Designing a minibinder against TsaB

The target is tRNA (adenosine(37)-N6)-threonylcarbamoyltransferase complex dimerization subunit type 1, TsaB, from Chitinophagaceae.

Target sequence: MGLILHIDTSAGVAAVSLAEKGRVLHYVENKQVNEHAAFIQPAIKDLAAAAKVSLAELDAVAVANGPGSYTGLRVGLASAKGICYALSKPLITIGTLPLMAHAAALKEQRDDILYAPMIDARRMEVFTGLYNSVGNEEMPPIAKILTNDFLVAKLLQSKILFFGTGAAKFEKICEHGNALFSGDYSMIDALAQLAYEAYKAHRFADLAYVEPLYLKEFYTGR

Starting binder sequence: MSEEEEFAEAAAELFKDEPEKEVYVKILVYIMKEQFDEKEVEKVLKRLKKLDPELAEKFIEEYNS

This is the structural model for those sequences.
């Protein structure tokens, strides 16, 4: 057991997978997300058909909970909650920044550096955090207006890999020799692994109160 | 086309050959409640009635349950 459906729309495109005990069986990615969760349901239906399972056989649904695309996060969370509600399945939320850090650590296989995922926010701002190779937070998620001295104290002590959609903005202004830069990493395997760890630990979200992680205050009008 | 109309059209298309119709009605009605206020829901249901009246009746029953 441990059949989990994973939804990641935090980047504004859909990445959907099925995994058993944290090992991915099937996935679909790079689908353009519309503003209506109904557009993601055909992808989920096709994925279940490919695996020859029904949605009732799921043990949980996992969702990447942000930060990221506002519209994407709302669609992904609504889809996950709808399935959990209809089928009485537990919901797992995974933060997007620690997810990105885990994906990078899986690919790079380096335990001697820190990982700083960066999501492009606007102008010179990013959403970012700092993680060691095993996923422990060295700095909690923040919205940061980038300056050339960002993380200098940590860079004096350790090499830091900056990556993700926001990293190029920092690369243009950072001149520290311990700052390493890369692009994006596939999060498919990382999400399945983190979701299975949460599932085994019975770390489930409260369906009634869960909402996307917003690192900046937004006026929503209610 | 409005968001409400797009939702109704996507729902109608999803159900053409769906063997688990009752499960998907519950899923989509929940999503509809999460994404739309009552006026917007009325617009979704109005469009759905034109596309698939039988499905619209199931949506209304679930929405009011």

All structures and outcomes here are computed predictions, untested by experiment.

Round 1. The starting binder, our first parent, is altered by E18R, E20S and Y30D. Its predicted grip on the target is thereby greatly loosened, and no reliable bound arrangement emerges. In the parent, Glu18 forms a salt bridge with target Lys45, Glu20 only grazes the target, and Tyr30, in helix 2, lies against target Lys81, Gly82 and Tyr85. Reversing the bridging charge or trading the ring for a carboxylate could each be costly. The parent stays.

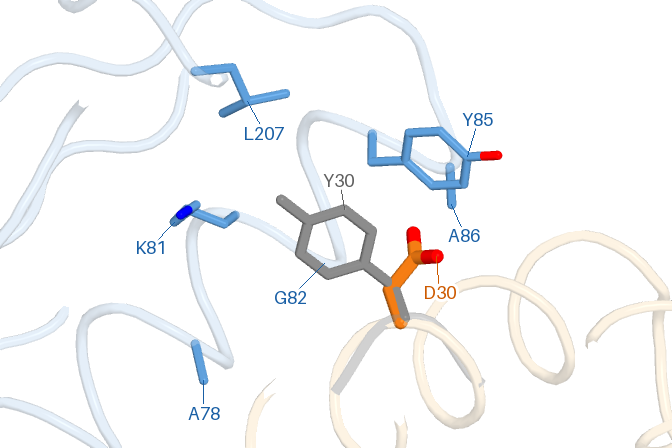
Y30D laid onto the parent's pose near target Lys81, Gly82 and Tyr85, with the old side chain gray, the new one orange and target residues blue. Here and below, any dashes link polar atoms that lie close in one sampled model; the description keeps to bonds found in a majority of the models.

Round 2. Owing to F7Y, I27T and Q35M, the modelled complex weakens sharply. Binder Tyr7 still meets target Ala38, Thr27 still meets target Gly82 and Ile83, and Met35 now rests on target Arg74. Binder Glu3 even gains a hydrogen bond to target His36, so the contacts do not explain the loss. Threonine's hydroxyl may be poorly suited to its nonpolar surroundings. The edits are dropped.

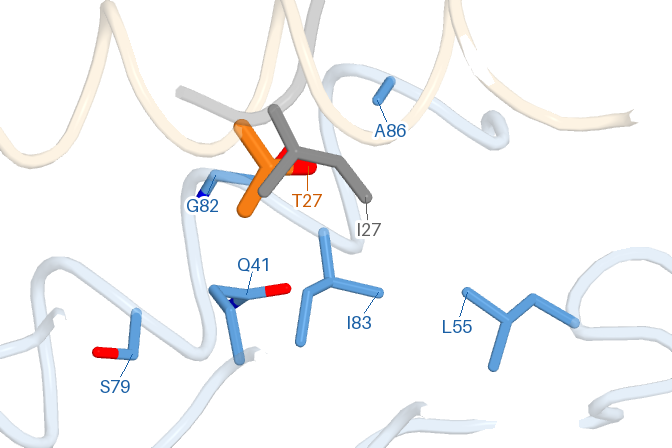
I27T beside target Gly82, Ile83 and Ala86.

Round 3. Introducing L14Y, K26F and Q35T greatly decreases the binder's predicted affinity and leaves its placement uncertain. The parent's Leu14, in helix 1, fits against target Gln41, Pro42 and Lys45, while its Lys26 leans on target Ala86. Aromatic rings may be too bulky at one or both sites, though no edit can be blamed individually. The parent is retained.

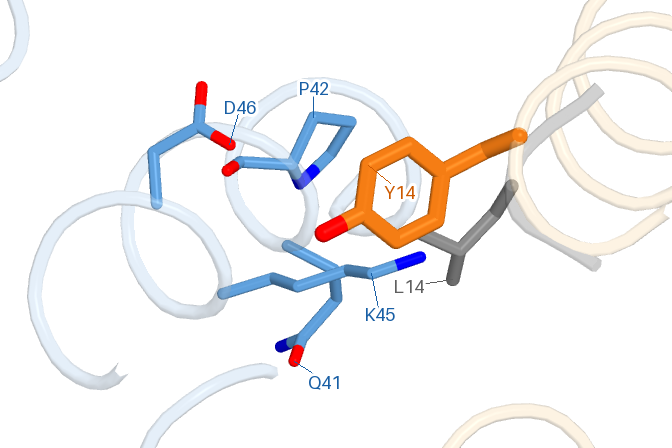
L14Y overlaid on the parent's pose, with target Gln41, Pro42, Lys45 and Asp46.

Round 4. For A8V, Y30F and F36G, the direction of predicted binding is steeply downward, with no dependable complex to inspect. Of the three parent residues, only Tyr30 touches the target steadily, and phenylalanine preserves its ring. The loss need not arise there: glycine at loop position 36 removes a large side chain and frees the backbone, which could unsettle the binder's own fold. The variant is set aside.

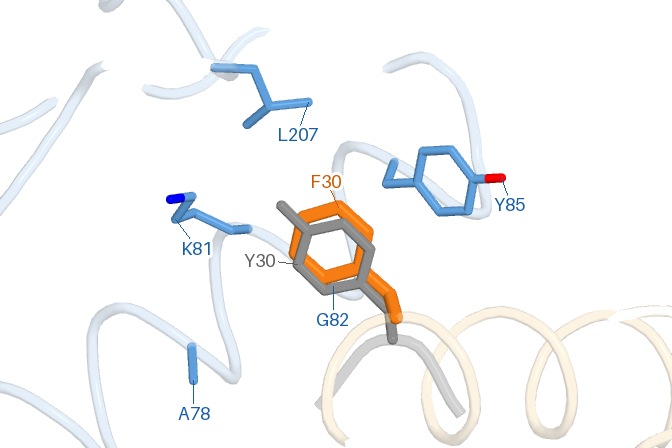
Y30F with target Lys81, Gly82 and Tyr85.

Round 5. All told, the variant carrying F7Y, E20D and I27L is predicted to bind far more weakly, and it cannot be placed with confidence. In the parent, Phe7 covers target Ala38, and Ile27 sits over target Gly82 and Ile83. As in round 2, F7Y accompanies a change at position 27, so either the added hydroxyl or the loss of isoleucine's shape could account for both results. The parent stands.

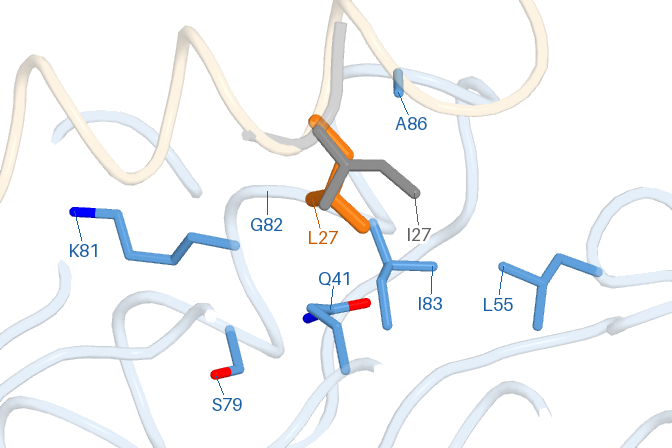
I27L superimposed on the parent's pose, near target Gly82, Ile83 and Ala86.

Round 6. Upon the edits E6S, Y24K and E62W, the complex is expected to form much less readily, and its geometry is unresolved. The parent's Glu6 touches target His36, its Tyr24 lies on target Lys45 and Leu55, and its Glu62 merely brushes target Tyr85. A lysine at binder position 24 might repel target Lys45, but the other edits may contribute. None is kept.

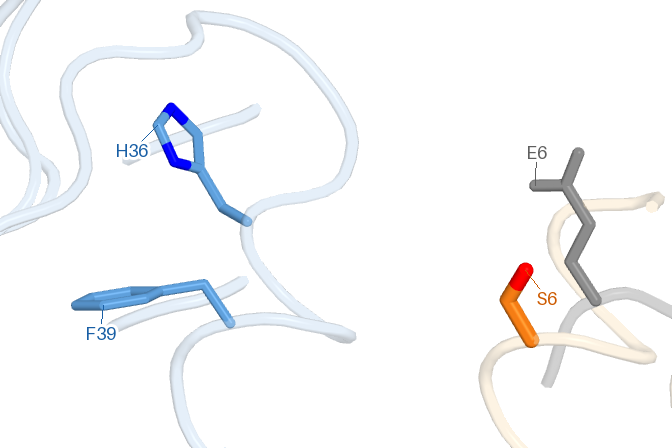
E6S next to target His36 and Phe39.

Round 7. The binder is altered by Q35L, and its predicted grip is thereby tightened. Binder Gln35, at the end of helix 2, only skims target Ala37, Arg74 and Val75. Leu35 settles against target Arg74 and Ala78 and makes a backbone hydrogen bond to that arginine. A nonpolar side chain probably suits the alanine methyl and the arginine's hydrocarbon stem better than an amide does. This variant becomes the parent.

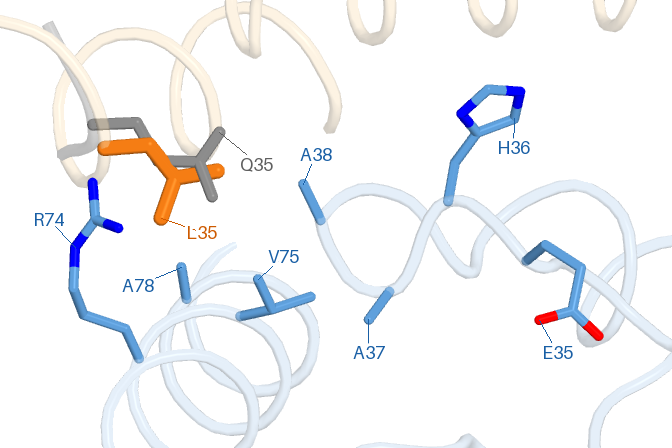
Q35L among target Ala37, Arg74, Val75 and Ala78.

Round 8. Owing to E34D, the modelled complex weakens. Both glutamate and aspartate at this helix 2 position touch target Ala78 and form a salt bridge with target Lys81, so the contacts offer no explanation. Aspartate is shorter and less favorable in helices, and it may hold the same bridge at greater cost. The binder keeps Glu34.

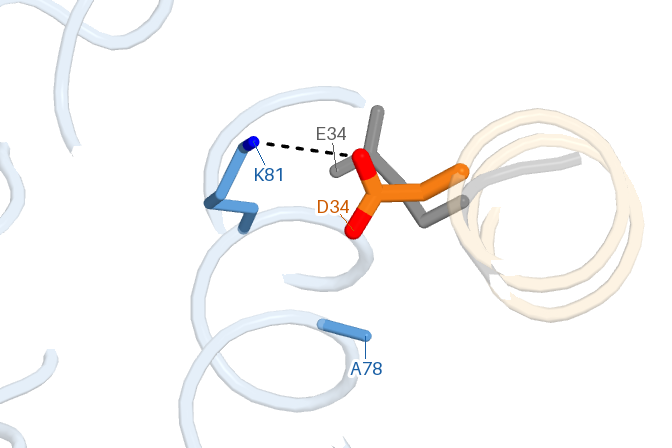
E34D with target Ala78 and Lys81.

Round 9. Introducing A10Q, L35M and E40Q leaves predicted affinity about unchanged. Binder Gln10 touches target Phe39, as alanine does. Met35 keeps the backbone hydrogen bond to target Arg74 but loses leucine's packing, and Gln40 gives up a salt bridge to target Arg222. Either those lost contacts matter little or the edits offset one another. The parent remains in place.

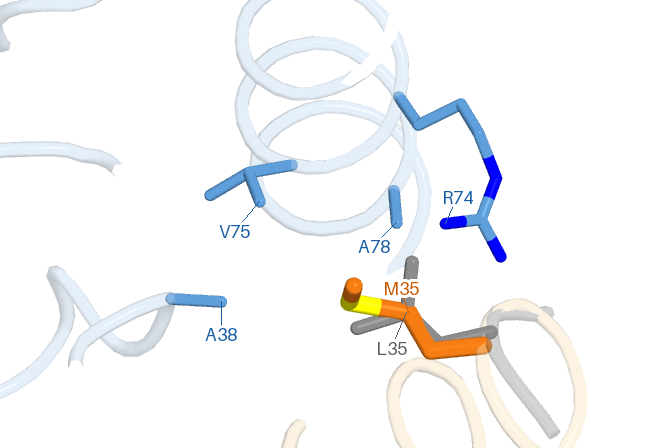
L35M near target Arg74, Val75 and Ala78.

Round 10. For A10M, the direction of predicted binding is upward. Binder Ala10, in helix 1, touches target Phe39, whereas Met10 reaches target Ala38 and Pro42. Binder Leu35 also picks up contact with target Val75. The long, flexible methionine plausibly covers nonpolar surface that a methyl group cannot reach. The new parent carries both A10M and Q35L.

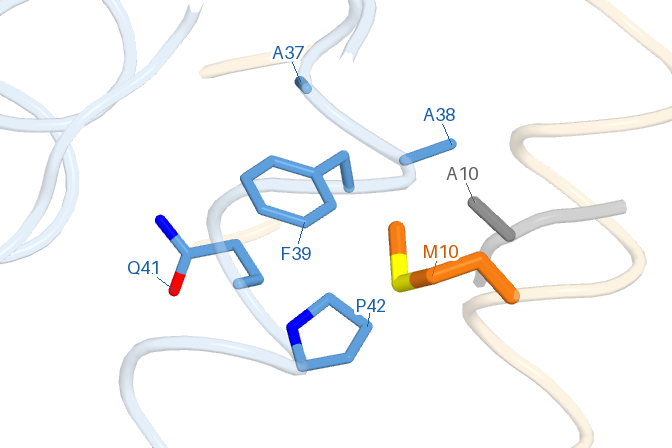
A10M beside target Ala38, Phe39 and Pro42.

Round 11. All told, the variant with E18K, I31V and K43E is predicted to bind far more weakly, and it sits differently on the target. Binder Lys18 loses the salt bridge to target Lys45. Val31 meets target Gly82 and Ile83, in place of isoleucine's partners Gln41, Ala78 and Ser79. Binder position 43 has no stable contact either way. Charge reversal at 18 or reduced bulk at 31 may let the binder slip. The edits are discarded.

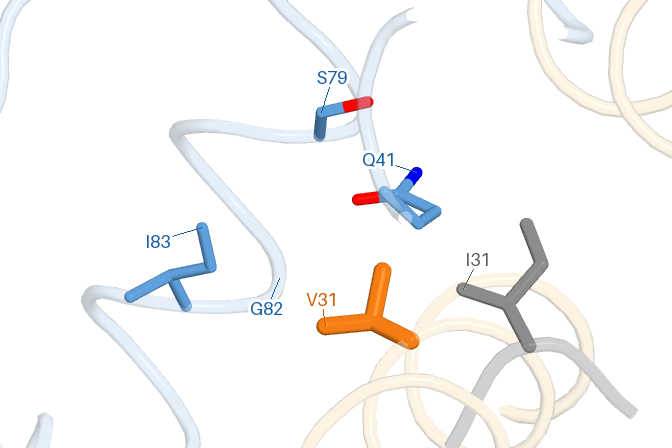
I31V with the parent laid onto the new pose, showing target Gln41, Ser79, Gly82 and Ile83.

Round 12. Upon V41I, the complex is expected to form about as readily as before. Neither side chain at this position in binder helix 3 makes lasting contact with the target, so the extra carbon presumably has little bearing on the interface. The parent is unchanged.

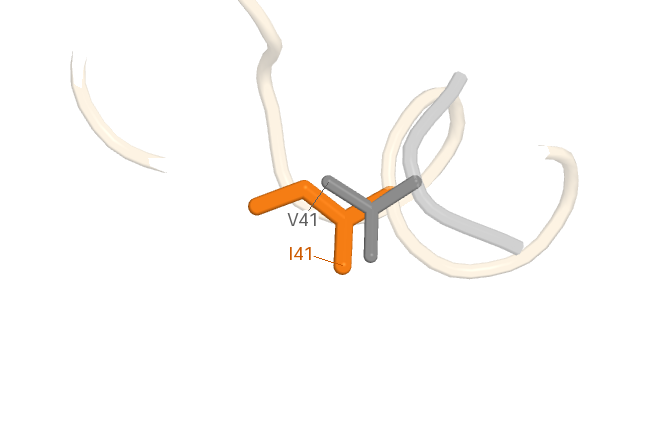
V41I, with no target residue near enough to draw.

Round 13. The binder is altered by Y30D alone. Its predicted grip is thereby drastically loosened, and no trustworthy placement remains. Binder Tyr30 spreads across target Lys81, Gly82 and Tyr85. Glycine, lacking a side chain, leaves a flat patch that a ring can cover and that a short, charged aspartate probably cannot. This edit could by itself account for round 1, although it does not clear the other edits there. The parent stays.

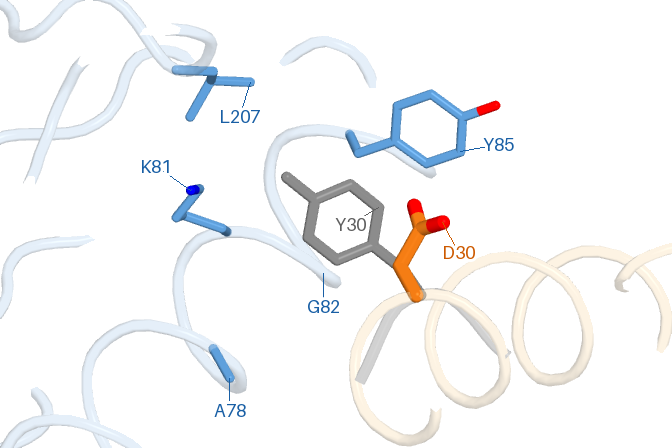
Y30D laid onto the parent's pose, beside target Lys81, Gly82 and Tyr85.

Round 14. With E9D, the modelled complex stays about as strong as before. This helix 1 position has no steady target contact with either acid. The same substitution is costly at binder position 34, which suggests that length matters more where the acid has a partner to reach. The edit is not carried forward.

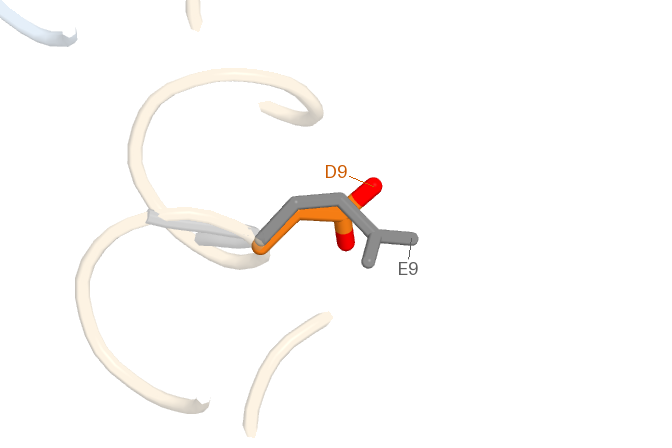
E9D, with no target residue within drawing range.

Round 15. Introducing L14F, V23L and L28Q leaves computed affinity essentially unchanged. Binder Phe14 keeps the packing against target Gln41, Pro42 and Lys45 but loses a backbone hydrogen bond to that lysine, which gains a salt bridge from binder Asp17. Leu23 still meets target Leu87, while Gln28 nearly loses touch with target Gln41. Gains and losses may cancel. A ring can evidently fit at position 14, so bulk there is an incomplete explanation for round 3. The parent is retained.

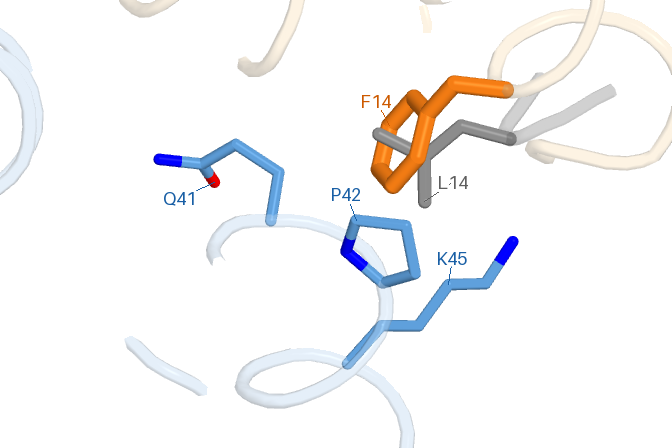
L14F against target Gln41, Pro42 and Lys45.

Round 16. For A12V, Y24M and Y30F, predicted binding moves upward. Binder Phe30 keeps tyrosine's contacts with target Lys81, Gly82 and Tyr85. Met24 gives up contact with target Leu55, position 12 stays clear of the target, and binder Glu6 gains a hydrogen bond to target His36. No single edit can be credited. The hydroxyl at position 30 appears dispensable, which points to A8V or F36G in round 4, though that parent differs. All three edits are kept.

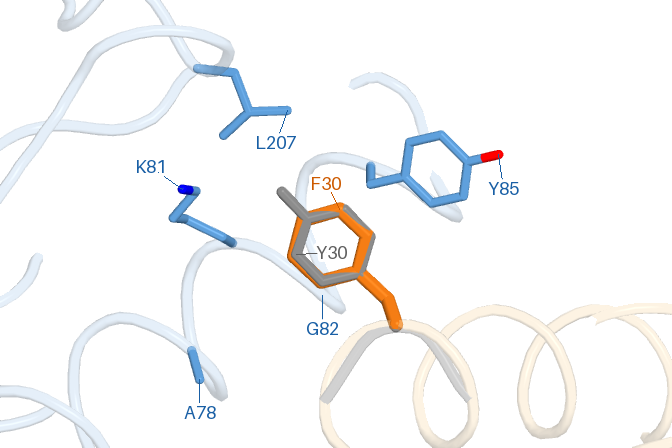
Y30F among target Ala78, Lys81, Gly82, Tyr85 and Leu207.

The best design overall combines A10M, A12V, Y24M, Y30F and Q35L. It is predicted to bind far better than the start, with a confidently modelled interface.

Final binder sequence: MSEEEEFAEMAVELFKDEPEKEVMVKILVFIMKELFDEKEVEKVLKRLKKLDPELAEKFIEEYNS

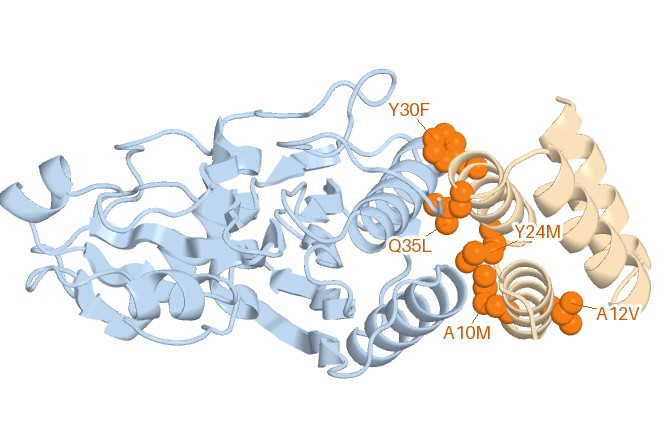
The whole final complex, with the target pale blue, the binder pale orange and side chains that differ from the start as orange spheres.

The predictions favor a largely nonpolar face built from binder helices 1 and 2. The clearest gains come from methionine at 10, over target Ala38 and Pro42, and leucine at 35, against target Arg74, Val75 and Ala78. Position 30 favors an aromatic ring over target Gly82, flanked by binder Ile27 and Ile31. Binder Phe7, Leu14, Val23 and Lys26 extend the packing. Acidic residues border this face: Glu3 and Glu6 hydrogen bond to target His36, Glu18 pairs with target Lys45, and Glu34 with target Lys81.

The predictions argue most directly against aspartate at binder position 30 or 34. With less certainty, because these edits come only in groups, they also disfavor a positive charge at 18 or 24, tyrosine at 7, glycine at 36, and the replacements tried for Ile27 and Ile31. Conservative edits away from the interface, at 9 and 41, bring no predicted benefit.